Minibinder design against a bacterial cysteine hydrolase

Target sequence: MSTQQHPFHVSTGEKEALVFIEYQNEWLSKDGKIHHLIEDHQQFADSVESSKRLLEAARKSDIQIIHCGLFFDENHVELGNTTYGLRAGISTFKTFIKGTPGSRFGEAFTPEPGEFVVSGRTGASGFAGSNLDSFLRNQGIKKVYIAGYALHVCVESTLRHGHDLGYEMTVIEDATAAFTQEQRKHVLEHVVHHFGKSITVDQFIEKHKI

Starting binder: SGNLTIPQVYDQMAAVVKQIVNEDPDLSFEQVLALLQERDQNGKELLEYLEENEKILYKWMIKTLEWLKEKFVKEVRQ

In silico complex, binder last:
């Protein structure tokens, strides 16, 4: 790979994005409202350390870093009133409310200048109701890497949705976690290959060492 | 109407768990859960409904109540 600097930054049509899904204190803090749903605690902890390595590496590259969190109004008016599923749980347990400690990004994952923060999410997919798609389109990005939580819910939903929108989706598998090993194995072994690819943080770093 | 939302029922359940823990922080979670259901009829009915009809949300509810109990125990002992 050439290391020459050009008079202008030249995109060869290879501009890529890395989306960090829900690196917020509801997941990352021991007091987080969704944190206590984690059963495979060691794999989750390992994924957080791998995610720190991933973010540090990405910041040394020209990849577009995107932070894709959840930020609901008080009383979760965006989600309506439902008696089942993710929406009921998030509303019931006062999860991801704007301006609360739970919705803040974890210290190691605080967005920096030049990194994009998605707004408007109303569903499990990072694309649902949000400005993620329009941002990616306006930047000419076709290749999208995703990391984060939970692998079998919001990461999987984003993987499938991005695929159906025409993006080339890649999951950074060791920078993700599900609640259990069984859930993780299912997604990585049976779901990802229908909608994209799976790589490790080491493979990502190797690919993007320029 | 008397239609309570699940979040409204949960708010009362959390308050009752806090009261129970303040009375005796050494209770096991199973004992706290039993007392909650004795004292909070709407909470009891919600737990029964979730266990029968929404097993994943039920699991989330149980883990959350257990976490709340541990949180309140820590607060009492400080």
């Amino acid at each position: 790979m050439s290391t020459q600097q050009h008079p202008f930054h030249v995109s060869t049509g290879e501009k890529e994005a890395l989306v960090f899904i829900e690196y917020q204190n509801e997941w990352l803090s021991k007091d987080g409202k969704i944190h206590h749903l984690i059963e495979d605690h060691q794999q989750f902890a390992d994924s957080v350390e791998s995610s720190k390595r991933l973010l540090e590496a990405a910041r040394k590259s020209d990849i577009q870093i995107i932070h894709c969190g959840l930020f609901f109004d008080e009383n979760h008016v965006e989600l309506g009133n439902t008696t089942y599923g993710l929406r009921a749980g998030i509303s019931t347990f006062k999860t991801f409310i704007k301006g609360t400690p739970g919705s803040r990004f974890g210290e190691a994952f605080t967005p920096e200048p030049g990194e994009f923060v998605v707004s408007g999410r109303t569903g499990a997919s990072g694309f649902a109701g949000s400005n993620l798609d329009s941002f990616l389109r306006n930047q000419g990005i076709k290749k999208v890497y995703i990391a984060g939580y939970a692998l079998h819910v919001c990461v999987e939903s984003t993987l499938r949705h991005g695929h159906d929108l025409g993006y080339e989706m890649t999951v950074i598998e060791d920078a993700t976690a599900a609640f259990t090993q069984e859930q993780r194995k299912h997604v990585l072994e049976h779901v990802v290959h229908h909608f994209g690819k799976s790589i490790t943080v080491d493979q990502f770093i190797e690919k993007h060492k320029i | 109407s008397g239609n309570l939302t699940i979040p409204q029922v949960y708010d009362q359940m959390a308050a009752v768990v806090k009261q129970i823990v303040n009375e005796d922080p050494d209770l096991s979670f199973e004992q706290v859960l039993a007392l909650l259901q004795e004292r909070d009829q709407n909470g009891k009915e919600l737990l029964e409904y979730l266990e029968e009809n929404e097993k994943i949300l039920y699991k989330w509810m149980i883990k959350t109540l257990e976490w709340l109990k541990e949180k309140f125990v820590k607060e009492v002992r400080q």

All structures and effects described here are predictions, and none rests on a binding measurement.

Round 1. L57A+W60Y leaves predicted binding essentially unchanged. In the binder's helix 4, W60 lies against target I34, L37, L86, G89, I90 and F93, whereas the smaller tyrosine reaches only L37 and F179. A57 gives up the leucine's contact with target A88. The contacts do not explain why these losses cost so little. The starting design remains the current lead.

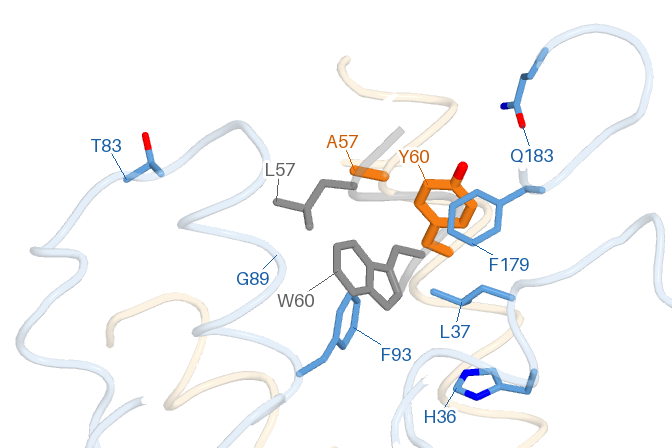
L57A+W60Y near target L37, G89, F93 and F179, with old side chains in gray, new ones in orange and target residues in blue. The close-ups each come from a single predicted structure, whose polar contacts are dashed; the description keeps to bonds found in a majority of the models.

Round 2. Q19E+I56F ranks better and becomes the current lead. I56, in helix 4, has no stable contact with the target, but phenylalanine reaches target L37, G85, L86 and F179. Position 19, in helix 1, stays off the interface. An aromatic ring covering this hydrophobic patch is the likely source of the gain, though neither mutation is tested alone.

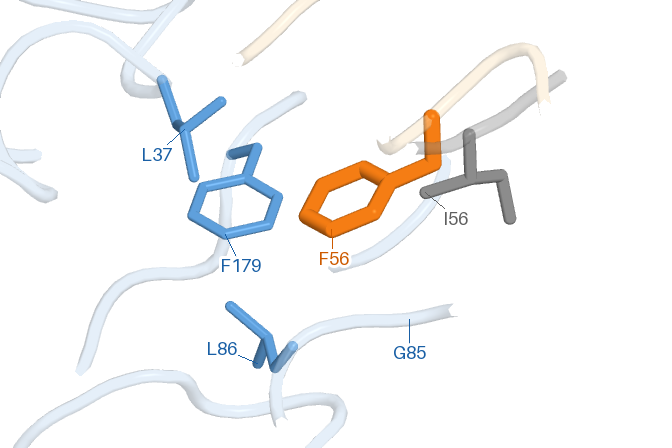
I56F with target L37, G85, L86 and F179.

Round 3. With V9A+A34D, the ranking holds about level. These positions, in binder helices 1 and 2, make no lasting target contact before or after, which probably explains the tolerance. Elsewhere, binder W67 loses a hydrogen bond to target D31 at no evident cost. Neither mutation is kept.

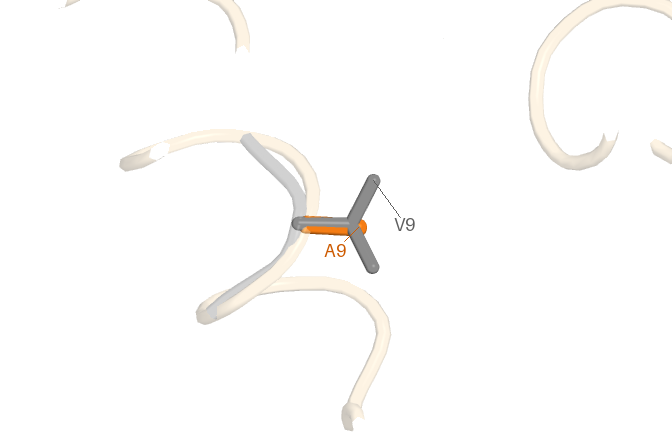
V9A, with no target residue close enough to be drawn.

Round 4. E54F+M61I is expected to hurt binding and is dropped. F54, in a binder loop, still rests on target Y84, and I61, in helix 4, still meets target F93. However, binder F56 loses target G85 and L86, and L57 loses A88. The new shapes may unseat the nearby part of helix 4, but either mutation could be responsible.

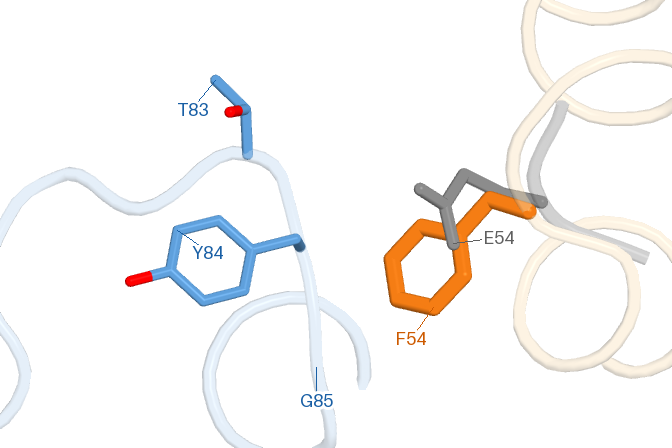
E54F beside target T83, Y84 and G85.

Round 5. W67F makes no real difference to predicted binding, so the current lead stands. Phenylalanine at this helix 4 position keeps the packing against target D31 and H36 but cannot donate tryptophan's hydrogen bond to D31. That bond appears dispensable, and the smaller ring seems sufficient.

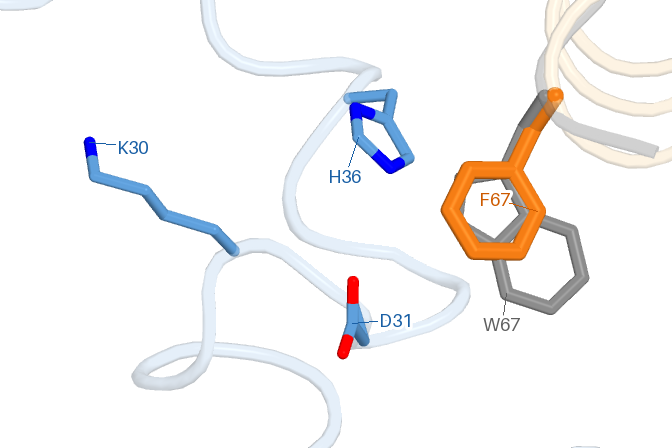
W67F near target K30, D31 and H36.

Round 6. P7A+L57K ranks far worse and is discarded. In the current lead, P7 in helix 1 touches target T92, while L57 touches target A88 and F93. The mutant cannot be placed reliably on the target, so its contacts are unknown. A charge against nonpolar residues is a plausible penalty, as is losing the proline ring.

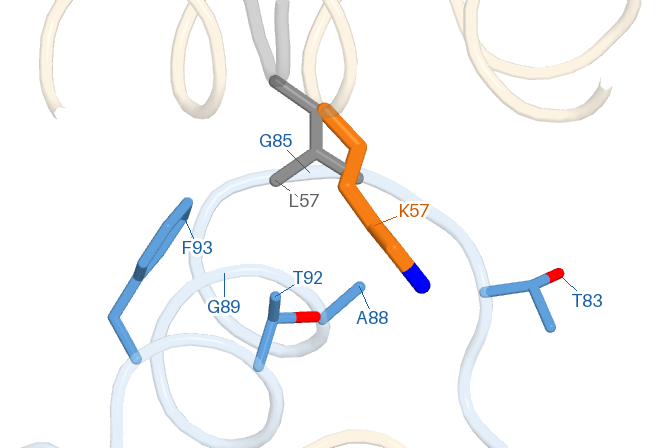
L57K with target G85, A88, G89, T92 and F93.

Round 7. I6F improves predicted binding and joins the current lead. Both side chains pack from helix 1 against target T83 and T92, and the broader ring probably covers the threonines' nonpolar surfaces more fully. Binder L57 also trades target F93 for Y84, and binder K63 gains target L37. Since I6F is the only mutation, the improvement belongs to it.

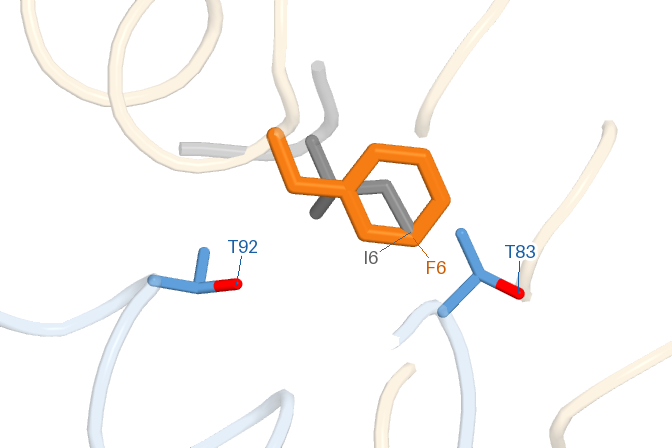
I6F against target T83 and T92.

Round 8. For E54Y+W67R, predicted binding is reduced, and the pair is not kept. Y54 stays on target Y84. R67 hydrogen bonds to target H36 and the backbone of D31, but no longer packs on D31. Binder F56 loses target G85 and L86, just as in round 4. This repetition suggests that a ring at 54 disturbs F56, although the arginine may also contribute.

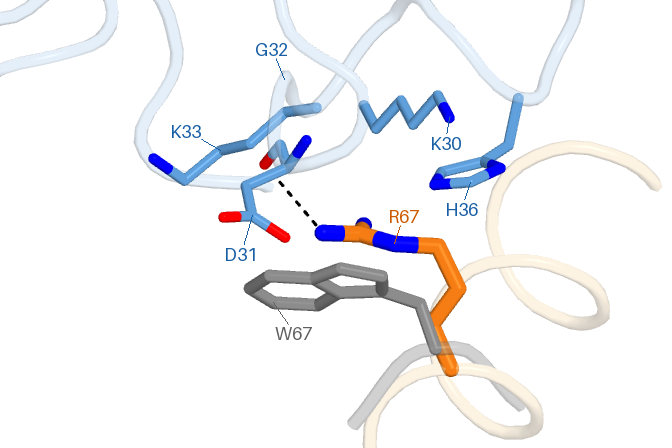
W67R near target D31, K33 and H36.

Round 9. K63R ranks about the same as the current lead and is set aside. Lysine in helix 4 lies along target H36 and L37. Arginine keeps H36 and adds a hydrogen bond to its backbone, but leaves L37. The polar gain and the packing loss may offset each other.

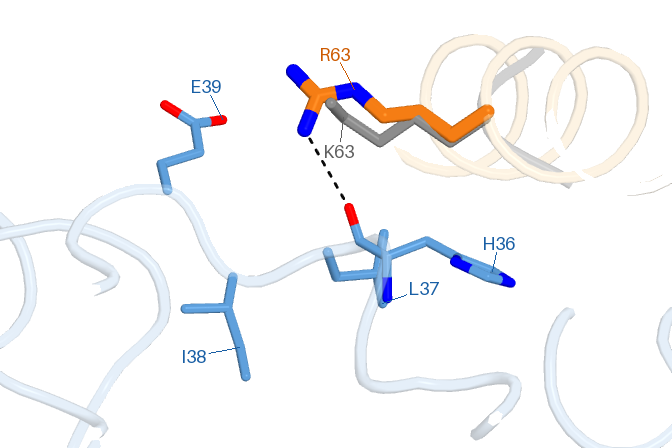
K63R beside target H36, L37 and E39.

Round 10. A large drop in predicted binding follows F56K+L57I, which is discarded. K56 makes no lasting contact where phenylalanine covers target L37, G85 and L86. I57 retains target Y84 but loses A88. Together with round 2, this points to a need for hydrophobic bulk at 56, though the isoleucine's share cannot be separated.

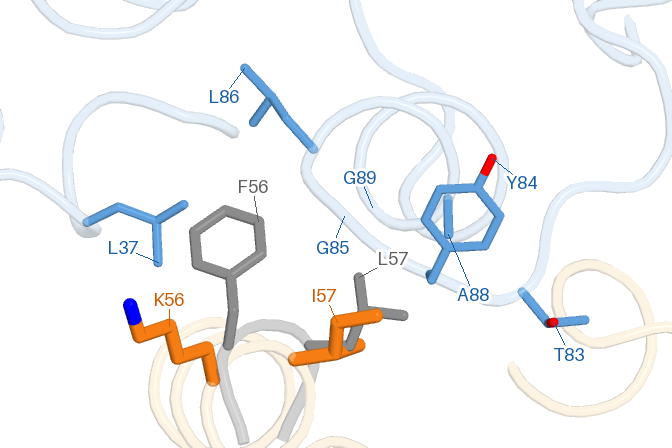
F56K+L57I with target L37, Y84, G85, L86 and A88.

Round 11. P7Q+L57V ranks worse, leaving the current lead in place. Q7 keeps target T92, reaches K94 and exchanges proline's packing on S91 for a hydrogen bond to its backbone. V57 only grazes target G85, A88, G89 and F93, whereas leucine sits against Y84 and A88. The new bond may be a poor substitute for the proline's fit, or the branched valine may sit badly.

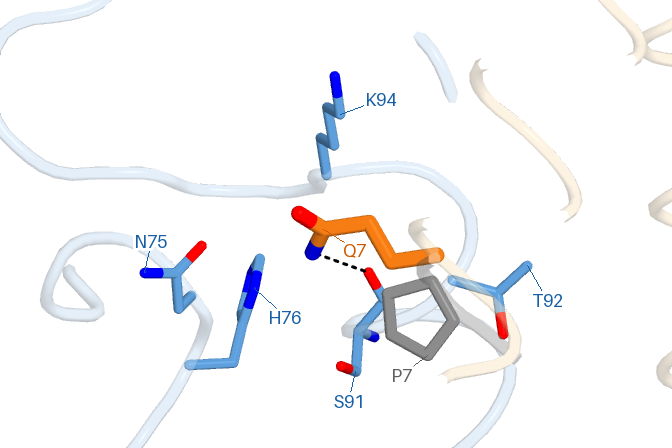
P7Q near target S91, T92 and K94.

Round 12. K18E+L57A is expected to help binding, and both mutations enter the current lead. Position 18, in helix 1, is off the interface in either form. A57 keeps target A88 and releases Y84. Binder Y49 and E54 gain hydrogen bonds to the backbone of target T83 and G85, respectively, and binder P7 reaches target K94. Meanwhile, binder F56 loses target L37 and G85, and W60 loses L86. Alanine may let the binder settle closer to the target loop. However, L57A brings no net gain alongside W60Y in round 1, and K18E could contribute through overall charge.

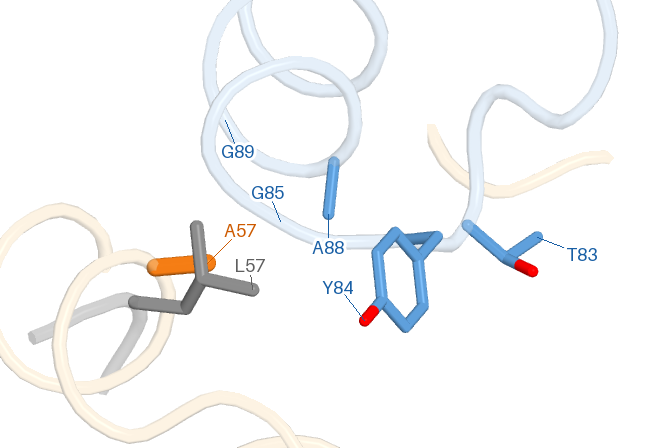
L57A with target T83, Y84, G85, A88 and G89.

Round 13. Predicted binding falls sharply with E54D+M61G, and neither mutation is kept. The shorter D54 only brushes target Y84 and G85, losing glutamate's hydrogen bond to the G85 backbone. G61 hardly reaches target F93, and glycine may also destabilize helix 4. Binder F56 and A57 lose target L86 and A88. Side-chain reach probably matters at one or both mutated positions.

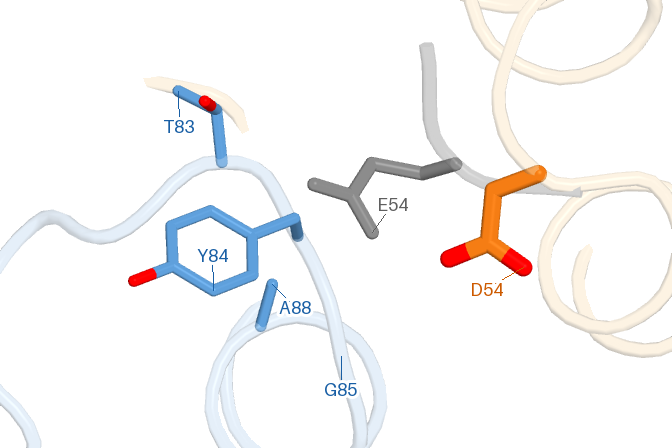
E54D beside target T83, Y84, G85 and A88.

Round 14. F6D+E54H ranks much worse than the current lead and is dropped. D6 loses the ring's packing on target T83 and T92, and binder P7 and Y10 also leave T92. H54 packs on target T83 and Y84 and bonds to the T83 backbone, but the bonds from binder positions 54 to G85 and 49 to T83 disappear. A small, charged residue at 6 probably loosens helix 1, consistent with round 7, though the histidine may add to the damage.

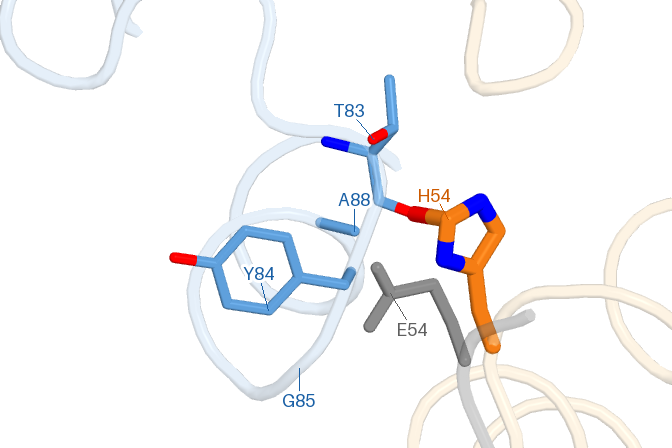
E54H near target T83, Y84 and G85.

Round 15. K63F has no appreciable effect on predicted binding and is not carried forward. In the current lead, K63 packs on target H36, L37 and E39 and forms a salt bridge with E39. Phenylalanine preserves the packing without the charge. Given the similar result with arginine, a sizeable side chain seems adequate here whether charged or not.

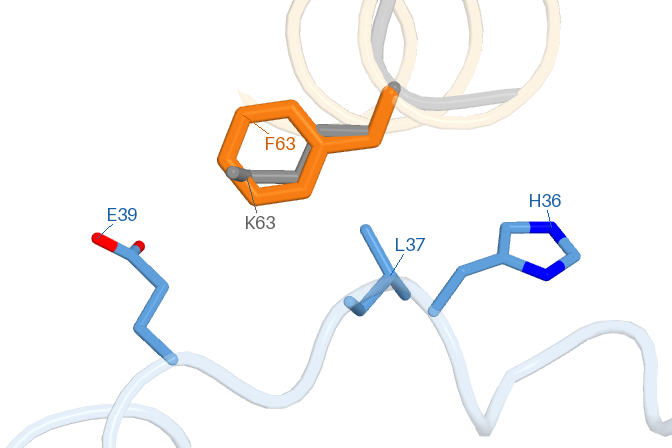
K63F against target H36, L37 and E39.

Round 16. D11E+K59Q is expected to hurt binding badly and is discarded. E11, in helix 1, keeps the salt bridge to target K94 and adds packing against it. Q59, in helix 4, replaces a salt bridge to target E39 with a hydrogen bond. Binder P7, F56 and A57 lose target K94, L86 and A88, respectively. The lost charge pair may matter, or the longer glutamate may displace the binder.

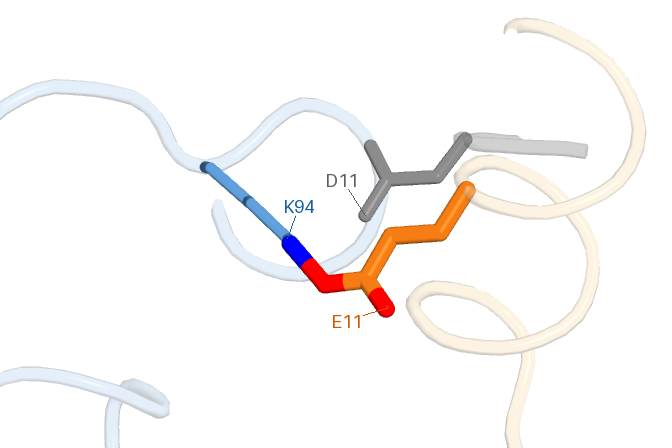
D11E with target K94.

Round 17. With P7V+Y10F, the design ranks far worse, and the current lead stays. V7 retains target S91 but loses T92 and K94, while F10 in helix 1 packs on target T92 and F93 as tyrosine does. Binder Y49 and E54 lose their hydrogen bonds to the target backbone, and E54 leaves target Y84. Proline's compact ring may help position the binder, but a role for the tyrosine hydroxyl cannot be excluded.

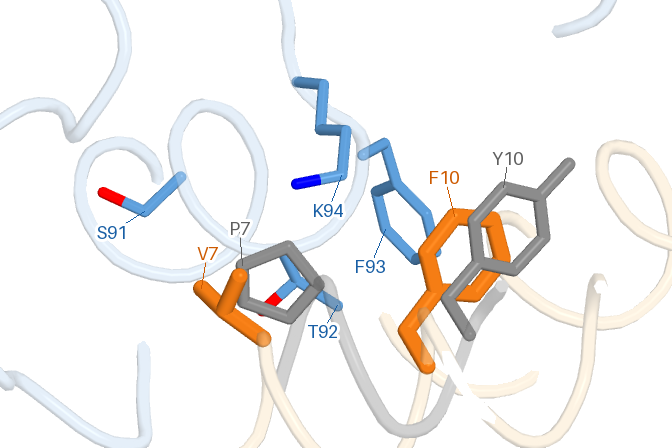
P7V+Y10F near target S91, T92, F93 and K94.

The best design is the lead from round 12, which carries I6F+K18E+Q19E+I56F+L57A. It ranks far better than the start, and its interface is predicted with confidence.

Final binder: SGNLTFPQVYDQMAAVVEEIVNEDPDLSFEQVLALLQERDQNGKELLEYLEENEKFAYKWMIKTLEWLKEKFVKEVRQ

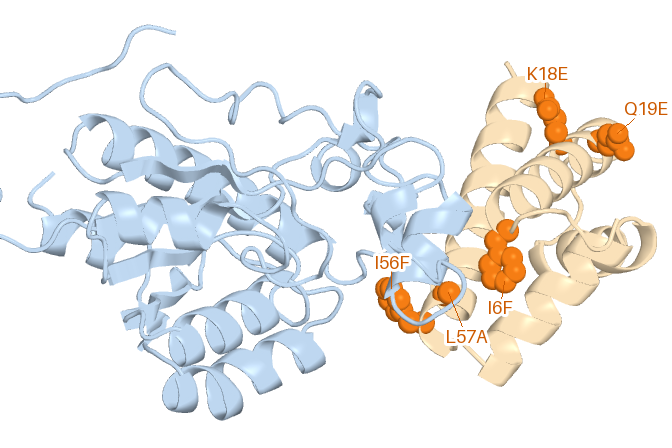
The final complex, with the target in pale blue, the binder in pale orange and side chains that differ from the start as orange spheres.

The predictions favor hydrophobic coverage of this target from binder helices 1 and 4. Phenylalanine suits position 6, over target T83 and T92, and position 56, against target L86 and F179. Binder Y10, W60, M61 and T64 gather around target F93, with W60 also spanning I34, L37 and I90, although tyrosine at 60 is tolerated alongside L57A. Alanine fits at 57, facing target A88. Binder positions 63 and 67, beside target H36, are more forgiving: lysine, arginine or phenylalanine serves at 63, and either tryptophan or phenylalanine at 67.

Around this core, the predictions favor keeping binder P7 against target S91 and T92, Y49 and E54 bonded to the backbone of target T83 and G85, and the salt bridges from binder D11 to target K94 and binder K59 to target E39. They argue against charges at 6, 56 or 57, branched valine or isoleucine at 57, glycine at 61, and replacing P7 or E54. Each of these warnings comes from paired mutations, so the blame on any one position remains an inference.